Q: What is the target?

A: It is bacterial 2-amino-4-hydroxy-6-hydroxymethyldihydropteridine pyrophosphokinase, an enzyme of folate synthesis.

Q: The target sequence is MAKDAERSVVTTYWSIGTNLGNREQNLALALRCLVENANIELCGQSAIYETEPVGYTDQDAFLNAVLVLRTSLRPLELLALAQEIEARLGRERKVVWGPRPIDLDLLLYGDLQVRTDGLTVPHPRLHERKFVLVPLAELAEDQIVPGLEKAVKRLLEQCSDRAAVTRYRPVQIRWDWTKMES

The starting minibinder, 67 residues long, is ELVELLKKRGGYNEIEINLLPDGDEHVVIVNLYRDGRVKRSFLFVVPADATEEEILEKVAERIKKMR

Modelled complex:
Amino acid sequence: MAKDAERSVVTTYWSIGTNLGNREQNLALALRCLVENANIELCGQSAIYETEPVGYTDQDAFLNAVLVLRTSLRPLELLALAQEIEARLGRERKVVWGPRPIDLDLLLYGDLQVRTDGLTVPHPRLHERKFVLVPLAELAEDQIVPGLEKAVKRLLEQCSDRAAVTRYRPVQIRWDWTKMES
Amino acid sequence: ELVELLKKRGGYNEIEINLLPDGDEHVVIVNLYRDGRVKRSFLFVVPADATEEEILEKVAERIKKMR
């Protein structure tokens, strides 16, 4: 007998990142996989940011963004979905023995704190990473992070991460009413 | 036309439409801003050869269905 506990819809925040191959295509594929799931509603997404690797490496820069998703899925179900999407993108890229083309990390699940093997929410390094905090603040600067009891904007102000995080602009069509000719 | 629609629907003052390639298609990501903050986002898929005019028509359609 399947038990349906009453499931509430929860607001969640996700980090998405890629630094391998066609970074824009990787983002596009991941976003499509997420929104095709009937239990996921995309409610917001940050601008895309480019972040340089820490130190003196020849690694390609990451493209990073944060997503706001509403969902009735529980944290472990979300982890399984993220793993499925990451695996799917790896198969499509034919890079089955290399680094994954996309990283999906659950940052926040409502006000919940979870610590299990394989899943820690809020994400344990969220407060140490500007490539997370910058786009997250764009969406939710006043959000209090459970366990840290500080707003995202305070965490960003206190973050010692010195990596460059700059706005990335793919091919775009853009208007700003204060500057645009009618 | 699109600008007036956005002003009426939610007081938005900036729109950003990003096109991410995916084979023979583009994933179109739309961000609507008010005062530097993203207030709404949505996405849709078009053929890679879709014109700017076709993309803007789809954006307007999606904005009209909001609310």

Where does it sit?

A: Its three-stranded sheet covers the target's helix around Ala28 and Arg32 and the strand around Gln45, while its first strand pairs with the target's tail, Val171 to Trp177. All structures and effects here are computed predictions about the interface, not measurements.

Q: What comes of binder substitutions putting histidine in place of Asn31, methionine in place of Arg37 and valine in place of Ser41?

A: Asn31 grazes target Gln45, Arg37 forms a salt bridge with target Glu141, and Ser41 hydrogen-bonds to the Gln45 backbone. Predicted binding is reduced. His31 gains a bond to that backbone, but Val41 has no hydroxyl to keep one, which may be the cost. The salt bridge also goes.

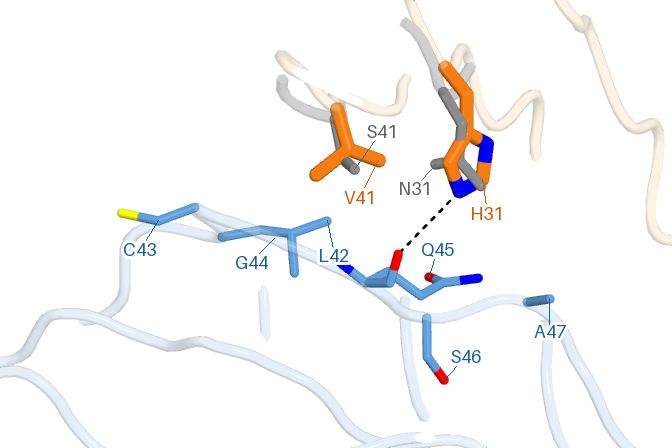
Val41 and His31 near target Leu42 to Ala47, with old side chains gray, new ones orange and target residues blue. In every panel, a dashed line is a polar contact in that particular model; the text follows the consensus of the predictions, so the two can differ.

Q: And methionine in place of Leu6, with aspartate in place of Ile29?

A: Leu6 rests on target Trp177, and Ile29 on target Leu31 and Gln45. Predicted binding is sharply reduced, and the binder cannot be placed reliably. Burying a charge against a leucine is a plausible cause.

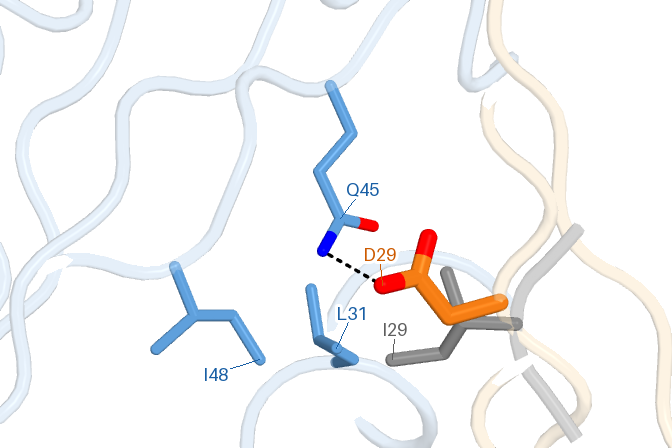
Aspartate at 29, with target Leu31, Gln45 and Ile48.

Q: What about tyrosine in place of both Leu19 and Leu20, and leucine in place of Glu52?

A: Leu19 pairs with the target's Val171 backbone, Leu20 nestles among its Glu24, Leu27, Ala28 and Pro170, and Glu52 touches its Ile173. This mutant is predicted to bind more weakly. Tyr19 bonds to Arg169 and Gln172 instead, and Tyr20 shifts to Ile48, suggesting that the rings displace the strand.

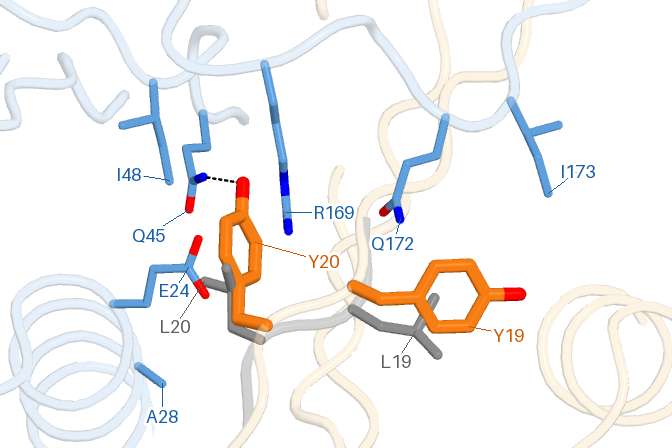
Tyr19 and Tyr20, with target residues including Ala28, Ile48 and Gln172.

Q: Tryptophan in place of Asn13 and methionine in place of Ile17?

A: Their backbones pair with target Trp177 and Ile173, respectively. The change is predicted to destabilize the complex greatly. Met17 keeps its contacts, but Trp13 only brushes the tail, and binder Asn18 loses its bond to target Gln172. The strand pairing may be fraying.

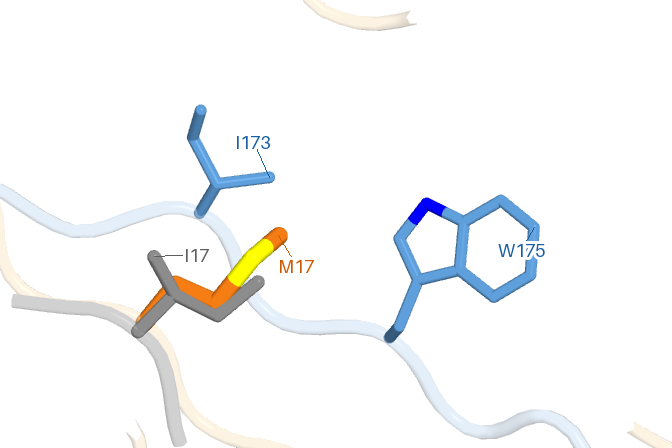
Met17 beside target Ile173 and Trp175.

Q: Suppose leucine goes in place of Ile15, isoleucine in place of Val27, valine in place of Arg37 and glutamate in place of Lys64?

A: Ile15 lies against target Trp175 and Trp177, Val27 against Ala28 and Arg32, and Arg37 against Glu141; Lys64 has no stable partner. Predicted binding is greatly reduced, with no trustworthy arrangement of the complex. Crowding at 27 is one possibility among several.

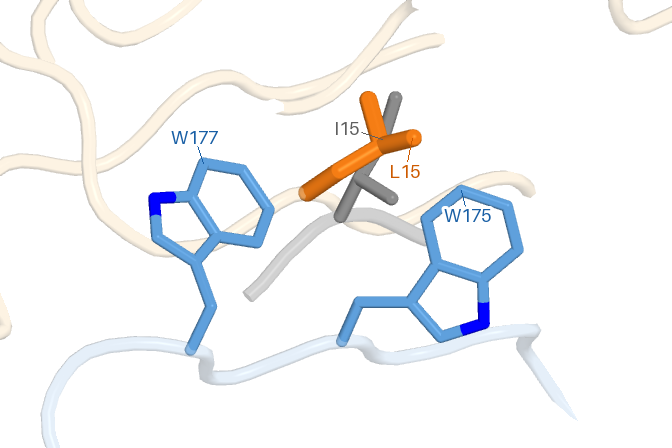
Leucine at 15, with target Trp175 and Trp177.

Q: How about arginine in place of Lys7 and aspartate in place of Glu52?

A: These helix residues touch target Trp177 and Ile173, respectively. Predicted binding is improved, so this mutant becomes the current lead. Arg7 leaves the target, Asp52 stays on Ile173, and binder Leu56 joins it. The shorter acid might let the helix settle closer, though the contacts explain little.

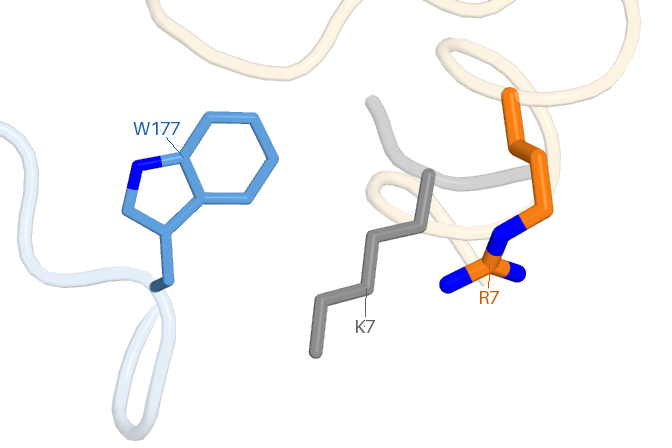
Arg7 and target Trp177.

Q: On that lead, what of alanine in place of Leu6, valine in place of Ile29 and serine in place of Asn31?

A: Leu6 contacts target Trp177, Ile29 contacts Leu31 and Gln45, and Asn31 skims Gln45 to Ala47. The trio is predicted to stabilize the complex and is carried forward. Ala6 loses contact, Val29 stays on Gln45, and Ser31 hydrogen-bonds to its backbone. Binder Tyr33 and Val38 gain bonds to target Glu138, so smaller side chains perhaps seat the sheet better.

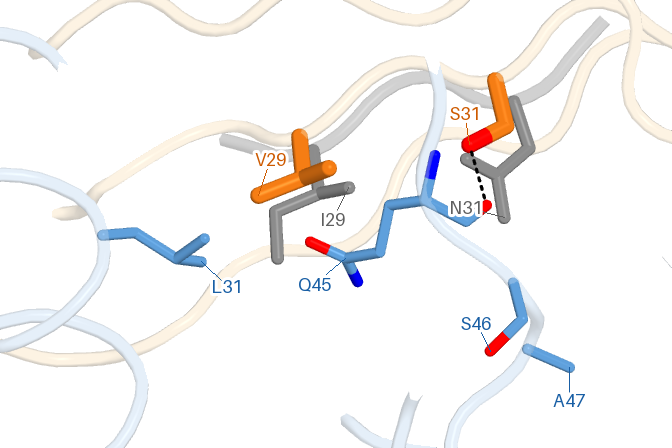
Val29 and Ser31, with target Leu31, Gln45, Ser46 and Ala47.

Q: Valine in place of Asn13 and leucine in place of Glu16?

A: Asn13 now only grazes target Trp177, while Glu16 forms a salt bridge with target Arg167 and a hydrogen bond with Gln172. The mutant is predicted to bind far more weakly. Val13 has no lasting contact, and nonpolar Leu16 can make neither interaction, probably the larger loss.

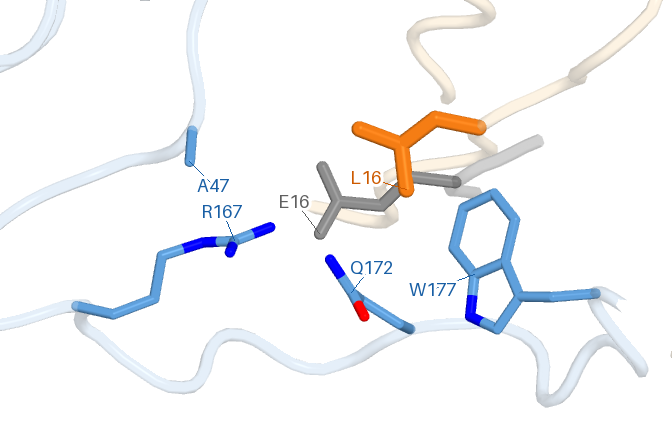
Leu16 near target Arg167 and Gln172.

Q: What happens with tyrosine in place of Asn13, isoleucine in place of Glu14, phenylalanine in place of Leu20 and glutamine in place of Arg37?

A: Asn13 and Glu14 lie by target Trp177, Leu20 sits against Glu24, Ala28 and Pro170, and Arg37 pairs with Glu141 and Asp142. Predicted binding is strongly reduced. Tyr13 and Ile14 lose the tail, and Gln37 gives up the salt bridges. Phe20 reaches Ile48 while its binder neighbours lose contacts, as if wedged away.

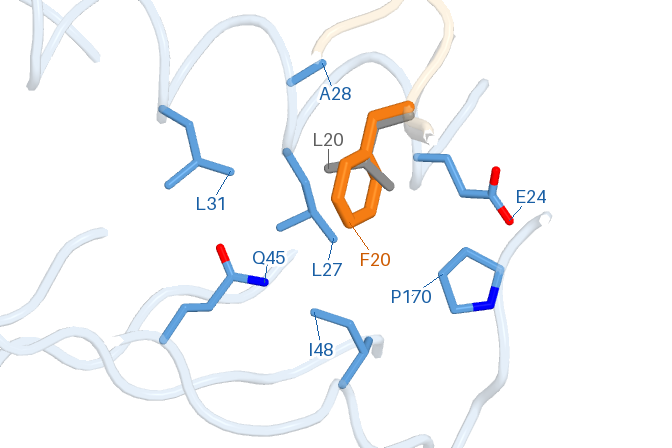
Phe20 among target Glu24, Ala28, Ile48 and Pro170.

Q: Methionine in place of Arg37, with valine in place of Ile63?

A: Arg37 pairs with target Glu141 and Asp142; Ile63 is off the interface. Predicted binding is essentially unchanged, and the current lead stays. Met37 lies along target Glu138, Leu139 and Glu141, so packing may compensate for the lost charge.

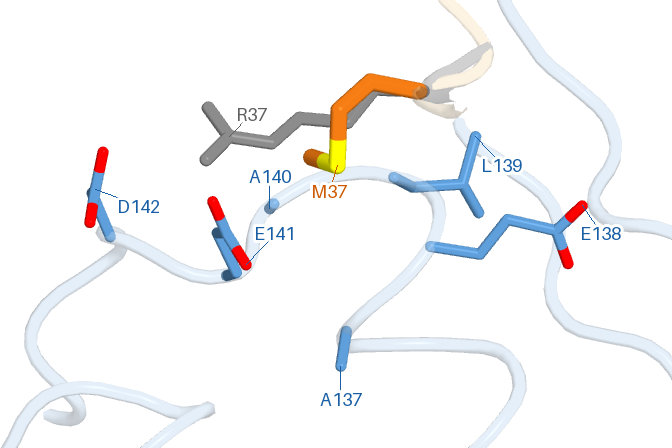
Met37 beside target Ala137 to Asp142.

Q: And leucine in place of both Val3 and Tyr12, plus alanine in place of Ser41?

A: Val3 touches target Trp175, Trp177 and Met180, Tyr12 has no regular partner, and Ser41 bonds to the Gln45 backbone. These substitutions are predicted to destabilize the complex. Leu3 retains only Trp177. Ala41 loses the Gln45 bond, and so does binder Ser31, hinting that the serines support each other.

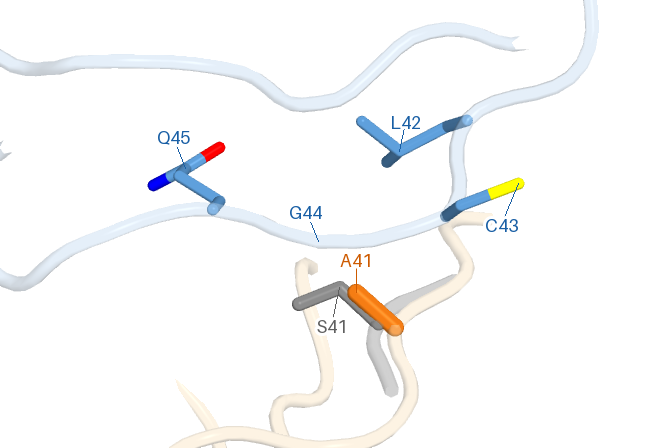
Ala41 against target Leu42 to Gln45.

Q: What about phenylalanine in place of Leu20, tryptophan in place of Tyr33 and serine in place of Val38?

A: Leu20 sits by target Ala28 and Pro170, Tyr33 hydrogen-bonds to Glu138 and Arg167, and Val38 holds Glu138 and Leu139. The mutant is predicted to bind much more weakly. Phe20 again reaches Ile48, Trp33 trades hydrogen bonds for packing, and Ser38 switches to Gln45. Losing hold of Glu138 probably compounds the crowding at 20.

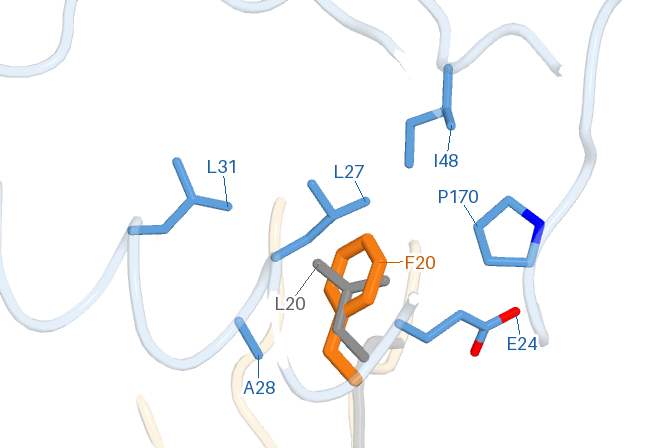
Phe20 with target Glu24, Leu27, Ala28, Leu31, Ile48 and Pro170.

Q: Alanine in place of Val3 and aspartate in place of Glu25?

A: Val3 meets the target's tail tryptophans, and Glu25 forms a salt bridge with target Arg32. Predicted binding is about the same, and neither substitution is kept. Asp25 preserves the bridge. Ala3 retains only Trp177, but binder Leu56 picks up Trp175, possibly compensating.

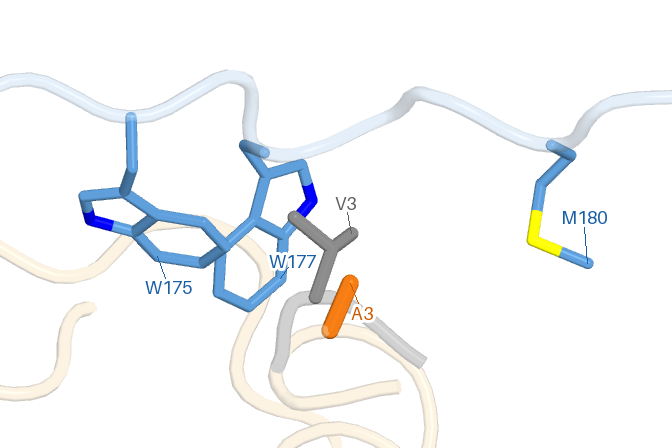
Ala3 with target Trp175, Trp177 and Met180.

Q: How does glutamine in place of Asn18 fare, with tyrosine in place of Leu19, aspartate in place of Glu25 and valine in place of Leu43?

A: Asn18 bonds to target Gln172, Leu19 rests on Val171 and Ile173, Glu25 pairs with Arg32, and Leu43 touches Val35 and Leu42. Predicted binding is heavily reduced. Asp25 and Val43 keep their partners, but Gln18 loses its hydrogen bond and Tyr19 its packing, which points to a looser grip on the tail.

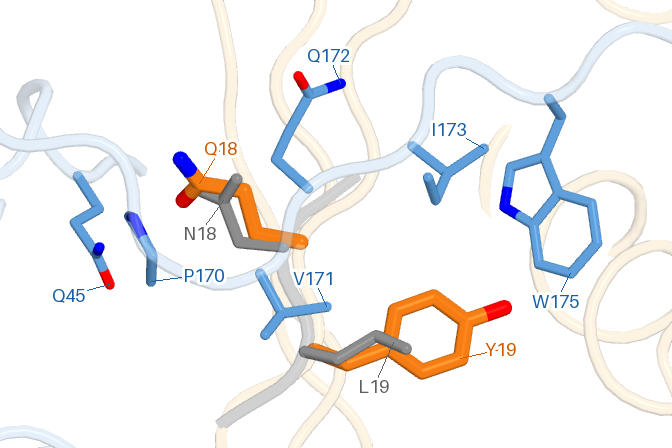
Gln18 and Tyr19 along target Pro170 to Ile173.

Q: Glutamine in place of Glu25, isoleucine in place of both Val27 and Val29, and leucine in place of Lys39?

A: Glu25 pairs with target Arg32, Val27 contacts Ala28 and Arg32, Val29 contacts Gln45, and Lys39 brushes Cys43. The set is predicted to destabilize the complex severely, leaving no dependable placement. Isoleucine at 29 is accommodated in the starting design, so bulk at 27 or the lost charge seems likelier.

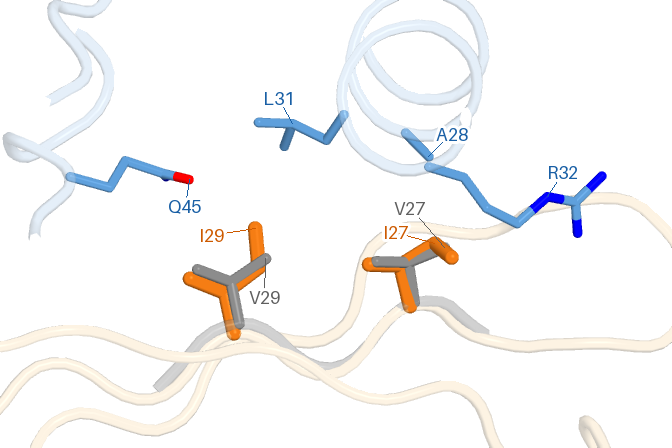
Isoleucines at 27 and 29, with target Ala28, Leu31, Arg32 and Gln45.

Q: What of serine in place of Glu1, isoleucine in place of Val3, arginine in place of Tyr33 and asparagine in place of Asp35?

A: Glu1 and Asp35 make no lasting contact, Val3 touches the target's tryptophans, and Tyr33 bonds to its Glu138 and Arg167. This mutant is predicted to bind more tightly and becomes the current lead. Ile3 keeps both tryptophans. Arg33 forms a salt bridge with Glu138, which may outweigh repulsion from nearby Arg167, though no substitution is isolated.

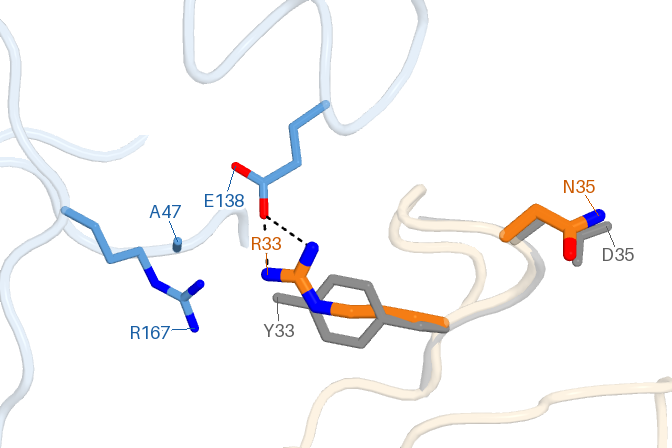
Arg33 and Asn35, with target Ala47, Glu138 and Arg167.

Q: And leucine in place of Ile3, lysine in place of Glu16 and threonine in place of Ser31?

A: Ile3 covers target Trp175 and Trp177, Glu16 engages Arg167 and Gln172, and Ser31 bonds to the Gln45 backbone. Predicted binding is greatly reduced. Leu3 and Thr31 barely reach the target, and Lys16 brings a positive charge beside Arg167, probably turning attraction into repulsion.

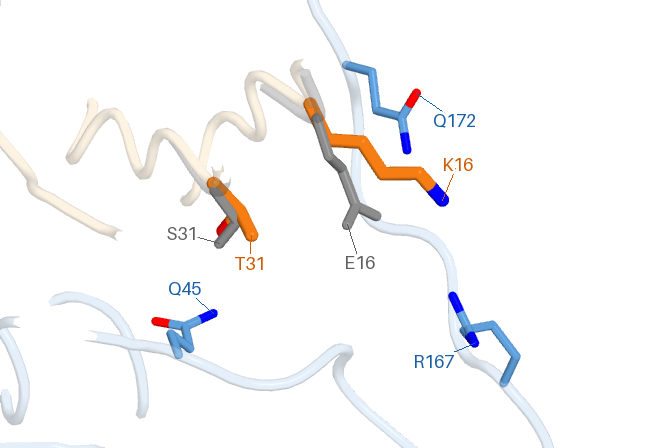
Lys16 and Thr31, with target Gln45, Arg167 and Gln172.

Q: Which design is best overall?

A: The current lead, which gains Arg7 and Asp52, then Ala6, Val29 and Ser31, then Ser1, Ile3, Arg33 and Asn35. It is predicted to bind far more tightly than the start, with a confidently modelled interface.

Its sequence is SLIELARKRGGYNEIEINLLPDGDEHVVVVSLRRNGRVKRSFLFVVPADATDEEILEKVAERIKKMR

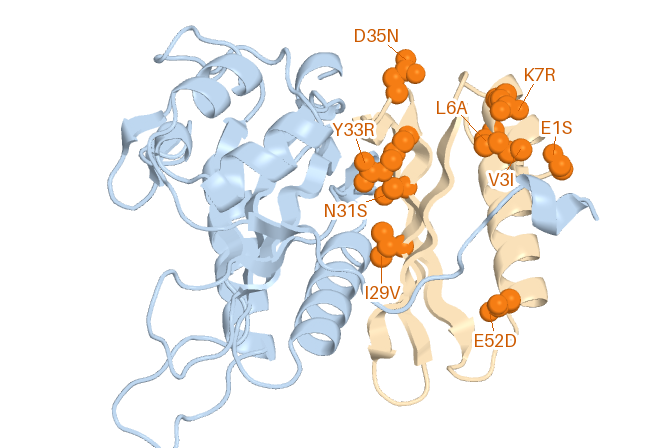
The final complex, target pale blue and binder pale orange, with side chains that differ from the start as orange spheres.

Q: What does this target want from a binder?

A: The predictions favor a strand paired with the target's tail through binder Ile17 and Leu19, with Glu16 facing target Arg167, Asn18 bonding to Gln172, and Leu20 against Ala28 and Pro170. They favor compact valines at 27 and 29, serines at 31 and 41 for the Gln45 backbone, an acid at 25 for Arg32, and Arg33 and Val38 for Glu138. Positions 3 and 37 allow some latitude.

Since substitutions come in groups, the warnings are inferences: avoid aromatic rings at 19 and 20, extra bulk at 27, charge at 29, and loss of the acid at 16. Replacing Asn13 with a hydrophobic residue also accompanies much weaker predicted binding, for reasons the contacts leave unclear.